Side-chain recognition of a Prevotella DUF3127 protein by an antibody Fv

The target was a DUF3127 domain-containing protein from Prevotella sp. P2-180, possibly just one domain of it. The site combined an exposed face of β-strands with a short helix and neighbouring loops.

Target sequence: MQVIAKIEKWAQQPDVQTQNGMTSKAQVVLRFPGGRNAEGFVGTVFGAVAGKPLAVGTIVVADVHFATHEYDGKVYQDVNIFDLMPLKSPQQ

Starting antibody: VH: QVQLQQSGPGLVKPSQTLSLTCTVAGGSISSSYSFWSWIRQPAGKGLEWIGRIRYSGLARYNPSLKSRVTISVDTSKNQFSLRLSSVTAEDTAVYYCARLVIDYKSYYLGMDVWGKGTTVTVSS VL: AIRMTQSPSSLSASVGDRVTITCQASQDIKNYLNWYQQKPGKAPKLLIYVASNLHTGVPSRFSGSGFGTDFTFTISSLQPEDIATYYCQQLFDYPYTFGQGTKLEIK

Backbone model:
């Protein structure tokens, strides 16, 4: 799904050990329009999708995939970012 | 078993618009994990990434071509297309469509399906 | 754009030889690098994804390694059917650039 949001925060996660060796990914906090009480969410981004992090405050079209999976009787939420396309840069 | 079937003319005159279409067979273009891509290769030379589109219409282009290139998607026809305007002899190449898949869960990232290519000659 | 430089540009080797091809990125791309094989008149074929992982159906004589800027592709024992041009591609940042290719020939 596509949403319009503002990049509020980047959280660099440590490189993750996988069956494929070490892989880097980041988390981004996206804030919906709506002033002080606007809703937001956290998504996961591979460098292959986002490249260099966009500046905090950038308004983007975010291409987001909300998925669920089950493991050991528990349900987990995955929020995967497939693009962050700038609509406009933050005002300087 | 996704397959990519390419169509479009092999000869284009200078200053005209090159138009190519790629049809997704054996799967849906509306796949959430897929990035529908165009790549080209001049005879005897290397591969150049042109751009890609998501089934939603969200596109990214190589900056070297951005002013002349448009990629589009038609989900009802299971197709995506390339338009390259104002062509010159330098645009003579084999044009490939390809699928890039990204899977966050398995950390998979690959251009795993390619069309057979379309030879495009730009000539008077 | 991130430049990808392959070495050598061409290579001639005998059946059974160990073949090594390198790829260097102009900046840190982590492990977001793939390797492709292209035979004459054919589309590229994915061999290695995310620096070191064999794509499904790819023979185990192919391998890859690297992280950051320096990557290596190896054929442990060259076979006649491995005559091709080999490309690396970075998938770290747009545009997703390829190396210039390495043409592999058999003596």
């Amino acid at each position: 799904m596509q949403v319009i949001a503002k990049i509020e925060k980047w959280a660099q996660q440590p490189d993750v050990q996988t069956q494929n060796g070490m892989t880097s990914k980041a988390q981004v906090v996206l804030r919906f329009p709506g002033g002080r009480n606007a809703e937001g969410f956290v998504g996961t981004v591979f460098g292959a999708v986002a490249g260099k992090p966009l500046a905090v405050g950038t308004i983007v079209v975010a291409d987001v995939h909300f998925a669920t999976h089950e493991y050991d009787g528990k349900v987990y939420q995955d929020v995967n970012i497939f693009d962050l396309m700038p609509l406009k840069s933050p005002q300087q | 078993q996704v397959q990519l079937q390419q169509s479009g003319p092999g000869l284009v005159k200078p200053s005209q618009t090159l138009s190519l279409t790629c049809t997704v067979a054996g799967g849906s273009i509306s796949s959430s994990y897929s990035f529908w891509s165009w790549i080209r290769q001049p005879a005897g030379k290397g591969l150049e990434w042109i751009g890609r589109i998501r089934y939603s219409g969200l596109a990214r282009y190589n900056p070297s071509l951005k002013s002349r290139v448009t990629i589009s998607v038609d989900t009802s026809k299971n197709q995506f297309s390339l338009r390259l305007s104002s062509v010159t002899a330098e645009d003579t190449a084999v044009y490939y469509c390809a699928r890039l898949v990204i899977d966050y869960k398995s950390y998979y990232l690959g251009m795993d399906v390619w069309g057979k290519g379309t030879t495009v000659t730009v000539s008077s | 754009a991130i430049r990808m430089t392959q070495s050598p540009s061409s290579l001639s080797a005998s059946v059974g030889d160990r073949v090594t091809i390198t790829c260097q990125a102009s900046q840190d791309i982590k492990n977001y690098l793939n390797w492709y094989q292209q035979k004459p008149g054919k589309a590229p074929k994915l061999l290695i994804y995310v620096a070191s992982n064999l794509h499904t159906g790819v023979p185990s004589r192919f391998s890859g390694s690297g992280f950051g800027t320096d990557f290596t592709f190896t054929i442990s024992s060259l076979q006649p059917e491995d005559i091709a041009t080999y490309y690396c591609q970075q998938l770290f940042d747009y545009p997703y650039t390829f190396g210039q290719g390495t043409k592999l020939e058999i003596k």

On the target's strands, aromatic F46 and F82 and nonpolar M85 lay near the acids D63 and D83. Target G47 led into the helix at A48, and a largely polar loop carried T18, N20 and T23. Numbering runs sequentially along each chain, without an antibody numbering scheme.

All structures and binding changes were computed, with each outcome reflecting a model's assessment of the predicted interface. Each variant was compared with the baseline, the best design up to that point.

1. The first variant was heavy-chain F35→S + I102→A + Y104→S + light-chain N53→Q. All three heavy-chain residues had touched target F82, with Y104 also covering T44 through F46 and hydrogen-bonding to the target backbone. Light-chain N53 had met target N20. Binding was predicted to be severely impaired. The antibody shifted, leaving heavy-chain A102 and S104 near target L87. Shrinking three large side chains together probably removed the cover for the target's exposed phenylalanines.

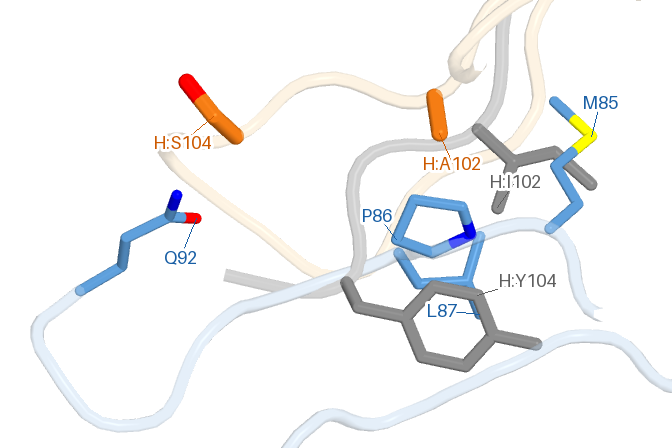
Heavy-chain Y104→S + I102→A near target M85, P86 and L87, with old side chains gray, new ones orange and target residues blue. In every panel, a dashed line is a polar contact in that particular model; the text goes by what most predictions agree on, which may be fewer bonds.

2. Heavy-chain Y104→D + light-chain Y94→E replaced the tyrosine spanning target F46 and F82 and another that had no consistent contact. The variant was expected to be a much weaker binder, and it could not be reliably placed on the target. Aspartate at heavy-chain 104 was the likelier cause, since a carboxylate is costly to bury against aromatic rings.

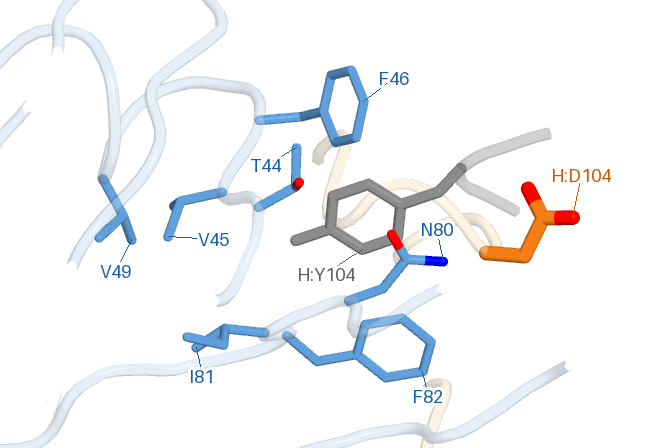
Heavy-chain Y104→D beside target V45, F46 and F82.

3. Heavy-chain F35→V + L58→D + K105→P + light-chain L91→P altered residues that had touched, respectively, target F82, the D63/D83/M85 patch, H69 and, faintly, G47 and A48. The set was predicted to impair binding greatly, and no dependable pose emerged. An aspartate between two target acids could have been repelled, while the prolines may have distorted both CDR3 loops.

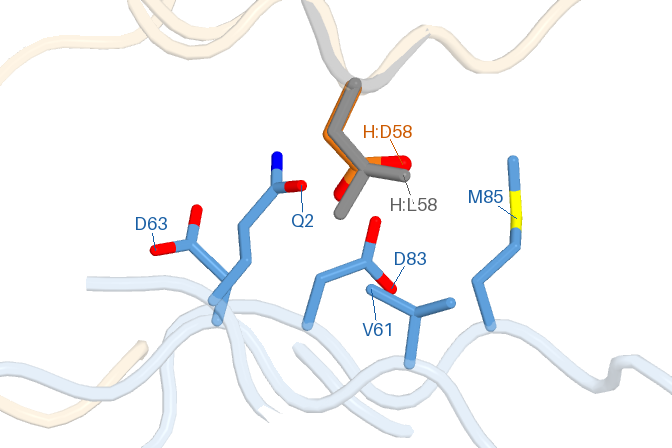
Heavy-chain L58→D beside target D63, D83 and M85.

4. Next came heavy-chain S56→N + Y107→S + Y108→R + light-chain N31→R. Heavy-chain S56 had hydrogen-bonded to target Q2, Y107 had met T18, T23 and K25, and Y108 had no regular partner. Light-chain N31 had bonded to the backbone of target M22. The combination was predicted to improve binding and became the baseline. In a shifted pose, heavy-chain N56 bonded to both target Q2 and D63, S107 touched N20, and R108 remained unengaged. Light-chain R31 kept the backbone bond and also lay against target M22. The added contacts plausibly outweighed those lost at target H65, although no substitution could be credited alone.

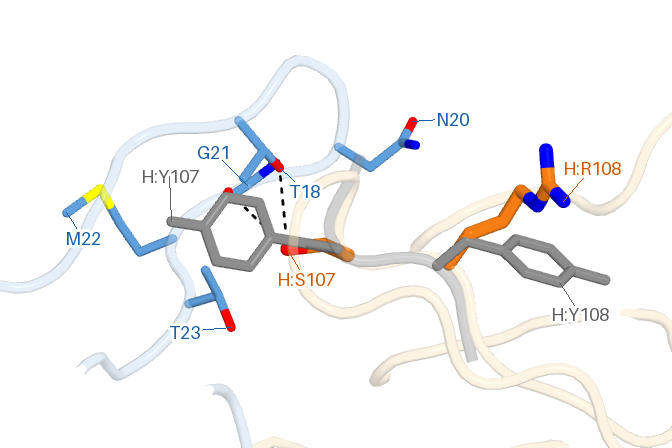
Heavy-chain Y107→S + Y108→R near target T18, N20 and T23.

5. In heavy-chain A59→N + light-chain F92→W, the alanine had only grazed target M85, whereas the phenylalanine had rested on A48, G51 and K52. Predicted binding was essentially unchanged, and the baseline was retained. Tryptophan reproduced the phenylalanine's contacts, including a backbone hydrogen bond to target K52, suggesting that either ring suited this end of the helix. Light-chain D93 gained a salt bridge to target K52, while light-chain Y32 lost touch with A48.

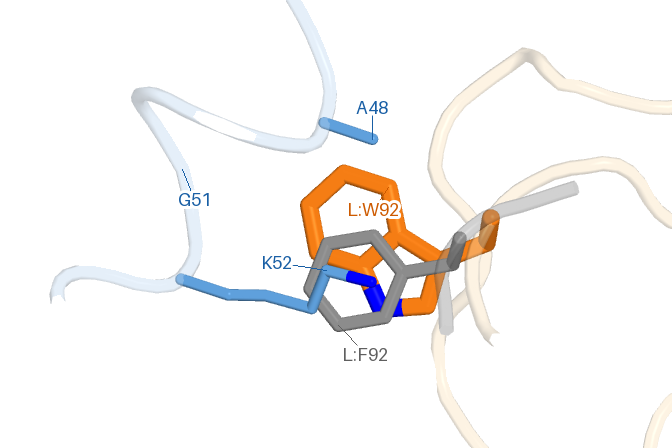
Light-chain F92→W beside target A48, G51 and K52.

6. Heavy-chain S107→F + light-chain Y32→S changed a serine touching target N20 and a tyrosine lying over G47 and A48. A far weaker binder was expected. The new phenylalanine reached target T18 and N20, but the new serine held no lasting contact, and light-chain R31 lost its bond to target M22. Glycine and alanine leave a shallow surface that a flat ring covers well, so removal of the tyrosine was the likelier explanation.

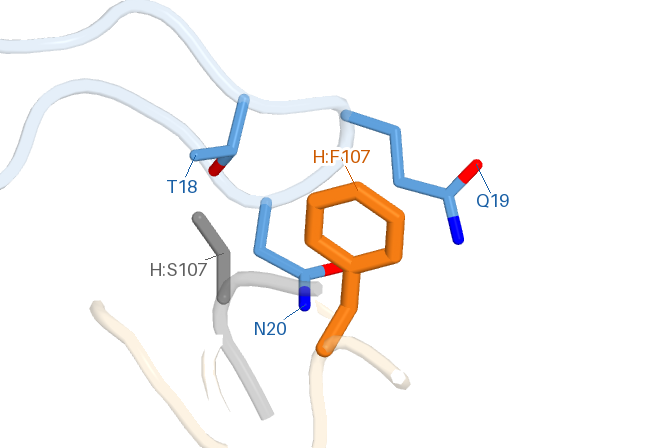
Heavy-chain S107→F beside target T18, Q19 and N20.

7. Heavy-chain R60→K + Y104→I + light-chain Y32→K + L91→G were combined. The arginine had formed a salt bridge with target D83 and bonded to the L84 backbone. The tyrosines had covered target F46, G47 and A48, and the leucine had brushed A48. The substitutions were predicted to impair binding sharply, leaving the pose uncertain. Losing both rings probably mattered, and lysine, despite its charge, may not have matched arginine's hydrogen bonding.

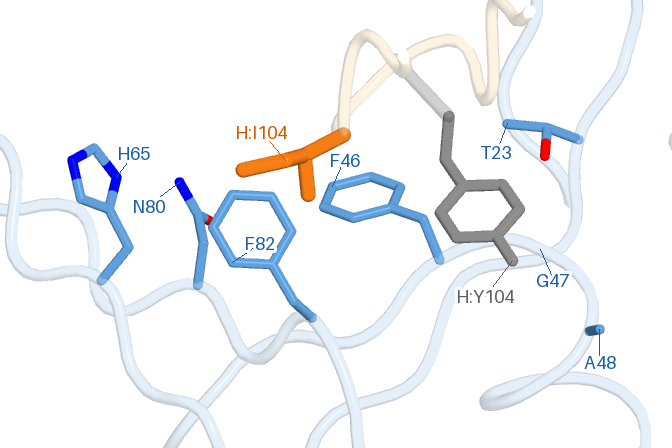
Heavy-chain Y104→I near target F46, G47 and F82.

8. Heavy-chain Y33→R + G57→R + light-chain R31→K + Y32→D affected, in order, contacts with target F82, Q2 (marginally), M22, and G47 and A48. This variant was expected to bind much more weakly and had no well-defined placement. Two aromatic contacts had been exchanged for charged groups, presumably a poor match for the nonpolar surfaces beneath them.

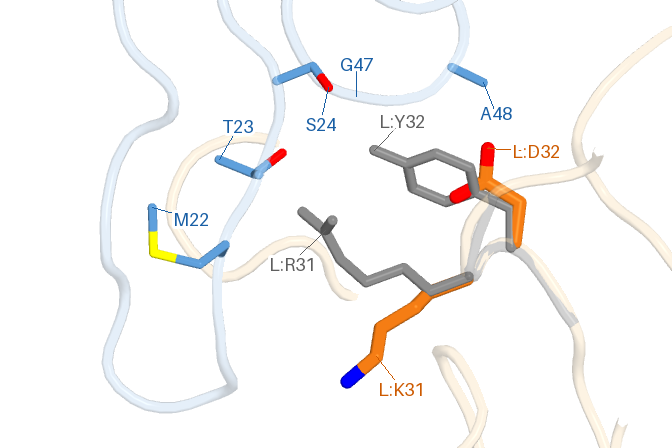
Light-chain Y32→D + R31→K near target M22, G47 and A48.

9. The next variant carried heavy-chain L58→Y + K105→M + light-chain R31→H + F92→N. In the baseline, the leucine sat among target Q2, V61, D63 and M85, the lysine lay on F46, the arginine held M22, and the phenylalanine covered A48, G51 and K52. A large impairment of binding was predicted, with no trustworthy pose. Tyrosine may have crowded the leucine's niche, and asparagine would have offered the helix less surface than phenylalanine.

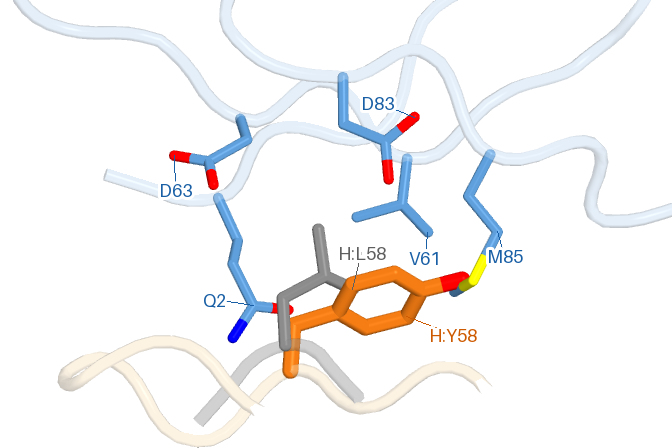
Heavy-chain L58→Y among target Q2, V61, D63 and M85.

10. Heavy-chain S32→Y + Y33→F + Y104→N + light-chain Y32→N replaced a serine skimming target H65 and F82 and three tyrosines touching F82, F46/G47 and G47/A48, respectively. The result was expected to be a substantially weaker binder. The pose moved, with heavy-chain Y32 meeting target H65 and F33 still on F82. However, heavy-chain N104 retained only target F46, and light-chain N32 merely grazed S24. The small amides apparently could not replace the rings around target G47.

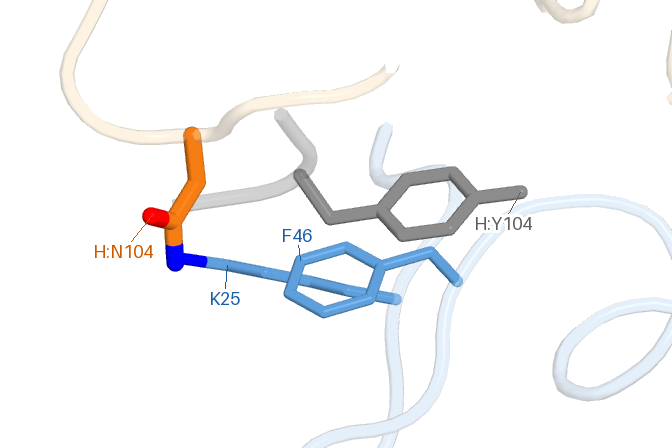
Heavy-chain Y104→N near target K25 and F46.

11. Heavy-chain S32→R + L58→R put arginines in place of the serine near target H65 and the leucine contacting Q2, V61, D63 and M85. The pair was predicted to impair binding. Heavy-chain R32 lay against target H65 and F82, while R58 bonded to Q2 and formed a salt bridge with D83. Yet the antibody shifted, and heavy-chain N56, Y104 and K105 each lost a contact. The new salt bridge seemingly did not repay that rearrangement.

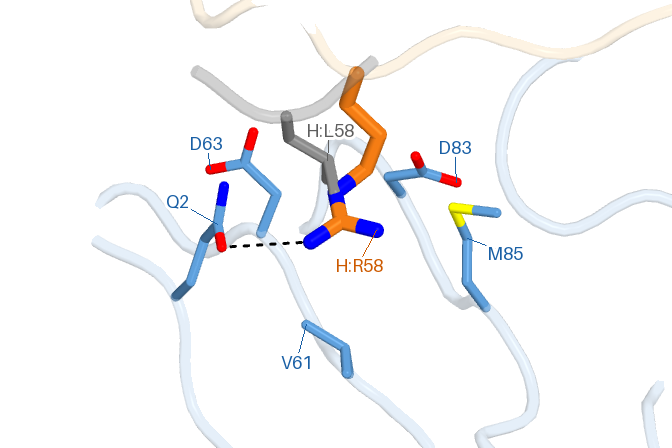
Heavy-chain L58→R beside target Q2, D83 and M85.

12. Heavy-chain L58→I + R60→Y + Y104→F + K105→F changed two residues on the patch around target M85 and two lying on F46. Binding was predicted to suffer greatly, and the complex could not be modelled with confidence. Loss of the salt bridge from heavy-chain R60 to target D83 was a plausible cause. The conservative isoleucine and phenylalanine at positions 58 and 104 could not be judged separately.

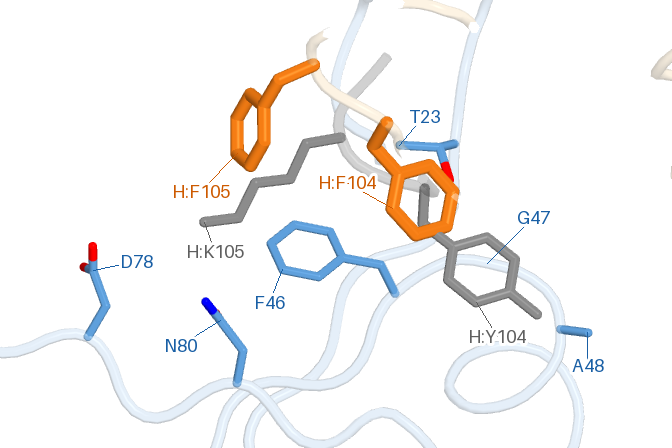
Heavy-chain Y104→F + K105→F near target F46, G47 and N80.

13. In heavy-chain G57→S + S106→W, the glycine had been at the fringe of target Q2, and the serine had made backbone hydrogen bonds to T18 and N20. The variant was expected to be a stronger binder and was carried forward as the baseline. Heavy-chain S57 remained peripheral, but W106 spread across target F46, G47, A48 and V49. Heavy-chain Y104 left target G47 and reached N80 and F82, while K105 gained a backbone bond to T23. The broad indole covering nonpolar surface was the probable source of the gain, though it was not tested alone.

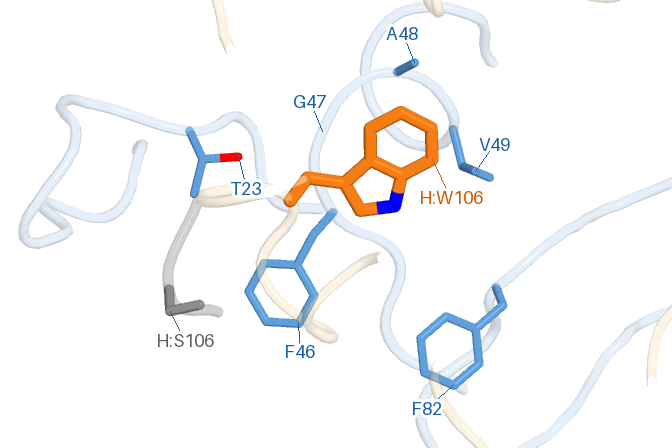
Heavy-chain S106→W beside target F46, G47, A48 and V49.

14. Heavy-chain Y55→E + light-chain R31→L + Y32→E + L91→S altered the tyrosine covering target G47 and A48, light-chain Y32, along with three residues in glancing contact with M1, the N20 loop and A48. The prediction was for much weaker binding, without a settled pose. As in earlier variants, replacing that light-chain ring with a polar side chain offered a likely explanation.

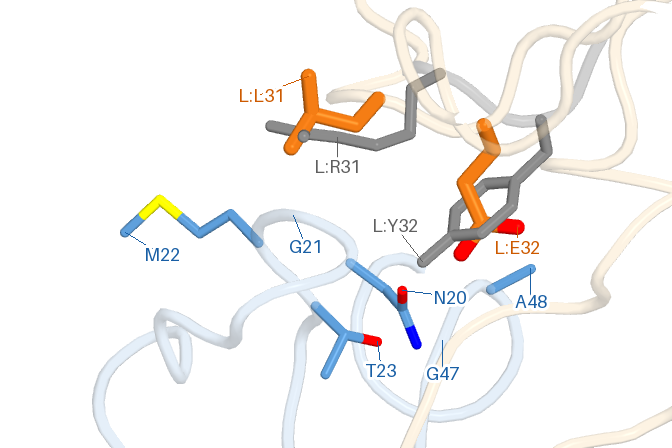
Light-chain Y32→E + R31→L near target M22, G47 and A48.

15. Heavy-chain S107→T + light-chain D93→S modified a serine that touched target T18 and bonded through its backbone to N20, and an aspartate beside K52. These were predicted to impair binding severely, and no reliable arrangement was found. Removing an acid near the target lysine may have contributed, but the contacts did not explain so large an effect.

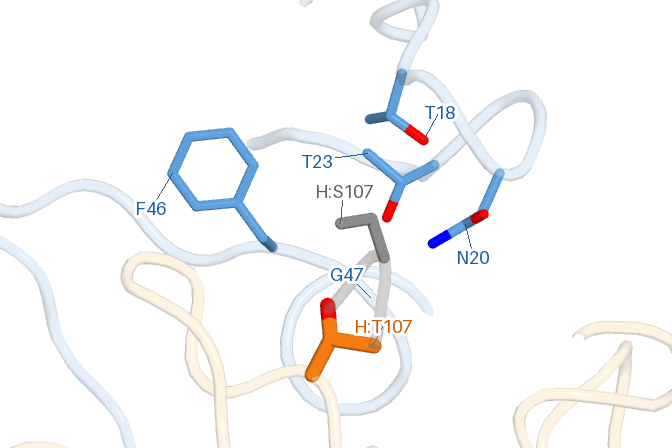
Heavy-chain S107→T near target T18, N20 and T23.

16. Heavy-chain Y33→S + Y55→W exchanged one tyrosine resting on target F82 and another just reaching M1. A much weaker binder was expected. Neither replacement kept a stable contact, and heavy-chain Y104, K105 and W106 each lost an interaction. The ring at heavy-chain 33 may have helped seat the neighbouring CDR-H3 loop as well as covering target F82.

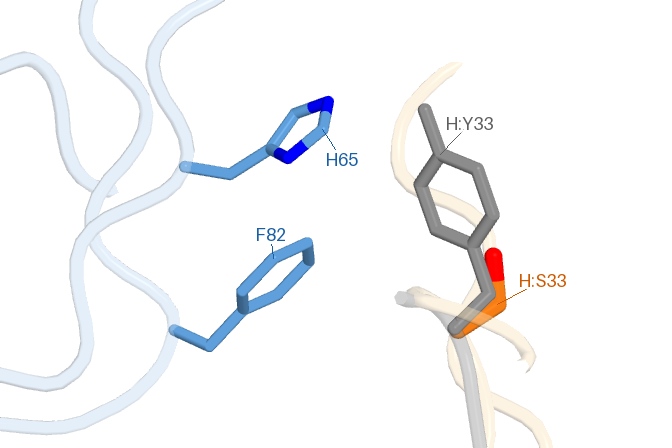
Heavy-chain Y33→S near target H65 and F82.

17. Heavy-chain S32→N + S107→L replaced serines hydrogen-bonded to target H65 and N20, respectively. The variant was expected to bind about as well as the baseline, which stayed in place. Heavy-chain N32 only brushed target H65 and F82, whereas L107 lay along N20 through T23. Heavy-chain Y104 traded target N80 and F82 for T23 and G47. Gains and losses apparently balanced, indicating that position 107 could accommodate a larger side chain.

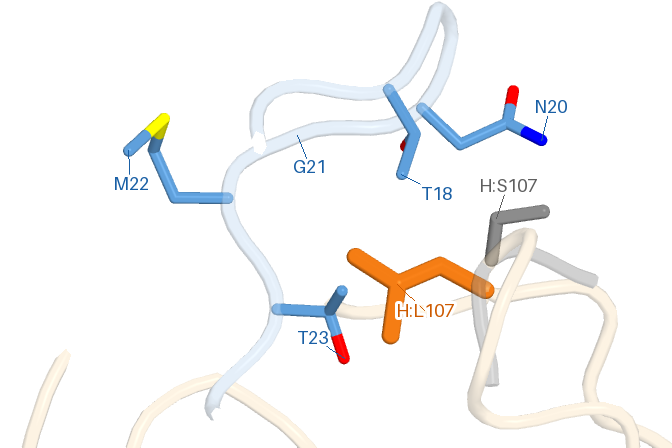
Heavy-chain S107→L beside target N20, G21, M22 and T23.

18. Heavy-chain S32→E + K105→R changed the serine bonded to target H65 and the lysine that lay on F46 with its backbone bonded to T23. Binding was predicted to be impaired. Glutamate kept the bond to target H65, and arginine stayed on F46 but lacked the T23 bond. Heavy-chain W106 lost target F46, and Y104 moved from N80 and F82 toward T23 and G47. Since Y104 had moved similarly without penalty in variant 17, the tryptophan's reduced coverage was the more likely cost.

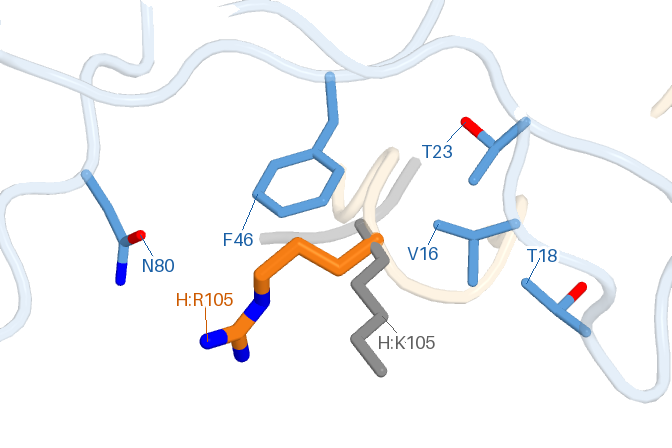
Heavy-chain K105→R near target T23, F46 and N80.

The best design was variant 13, which differed from the start by heavy-chain S56→N + G57→S + S106→W + Y107→S + Y108→R + light-chain N31→R. It was predicted to bind more strongly than the starting antibody, with moderate confidence in the modelled interface.

Final antibody: VH: QVQLQQSGPGLVKPSQTLSLTCTVAGGSISSSYSFWSWIRQPAGKGLEWIGRIRYNSLARYNPSLKSRVTISVDTSKNQFSLRLSSVTAEDTAVYYCARLVIDYKWSRLGMDVWGKGTTVTVSS VL: AIRMTQSPSSLSASVGDRVTITCQASQDIKRYLNWYQQKPGKAPKLLIYVASNLHTGVPSRFSGSGFGTDFTFTISSLQPEDIATYYCQQLFDYPYTFGQGTKLEIK

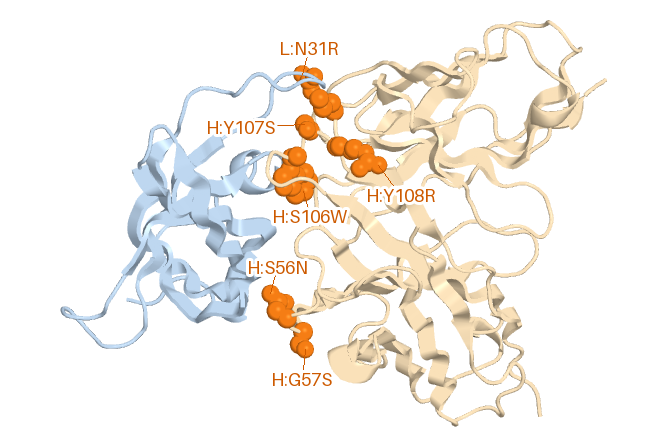
The final complex, with the target pale blue, the antibody pale orange and side chains that differ from the start shown as orange spheres.

The predictions favored broad aromatic coverage of this target. Heavy-chain Y33, F35 and Y104 converged on target F82, heavy-chain Y104 and W106 covered F46, and heavy-chain W106 and light-chain Y32 lay over G47 and A48. At light-chain 92, either phenylalanine or tryptophan appeared to suit the end of the helix.

Beside this nonpolar surface, the favored design met the target's acids with arginines: heavy-chain R54 at D63, and R52 and R60 at D83. Heavy-chain N56 added hydrogen bonds to target Q2 and D63, while L58 supplied a compact nonpolar contact with V61 and M85. Heavy-chain K105 and S107 held the target's T18 to T23 loop through backbone bonds, and light-chain D93 lay beside target K52.

The predictions argued against small or charged replacements for the central rings, especially heavy-chain Y104 and light-chain Y32, and against disturbing heavy-chain L58 or R60. Because every variant contained several substitutions, these preferences remained inferences from recurring patterns.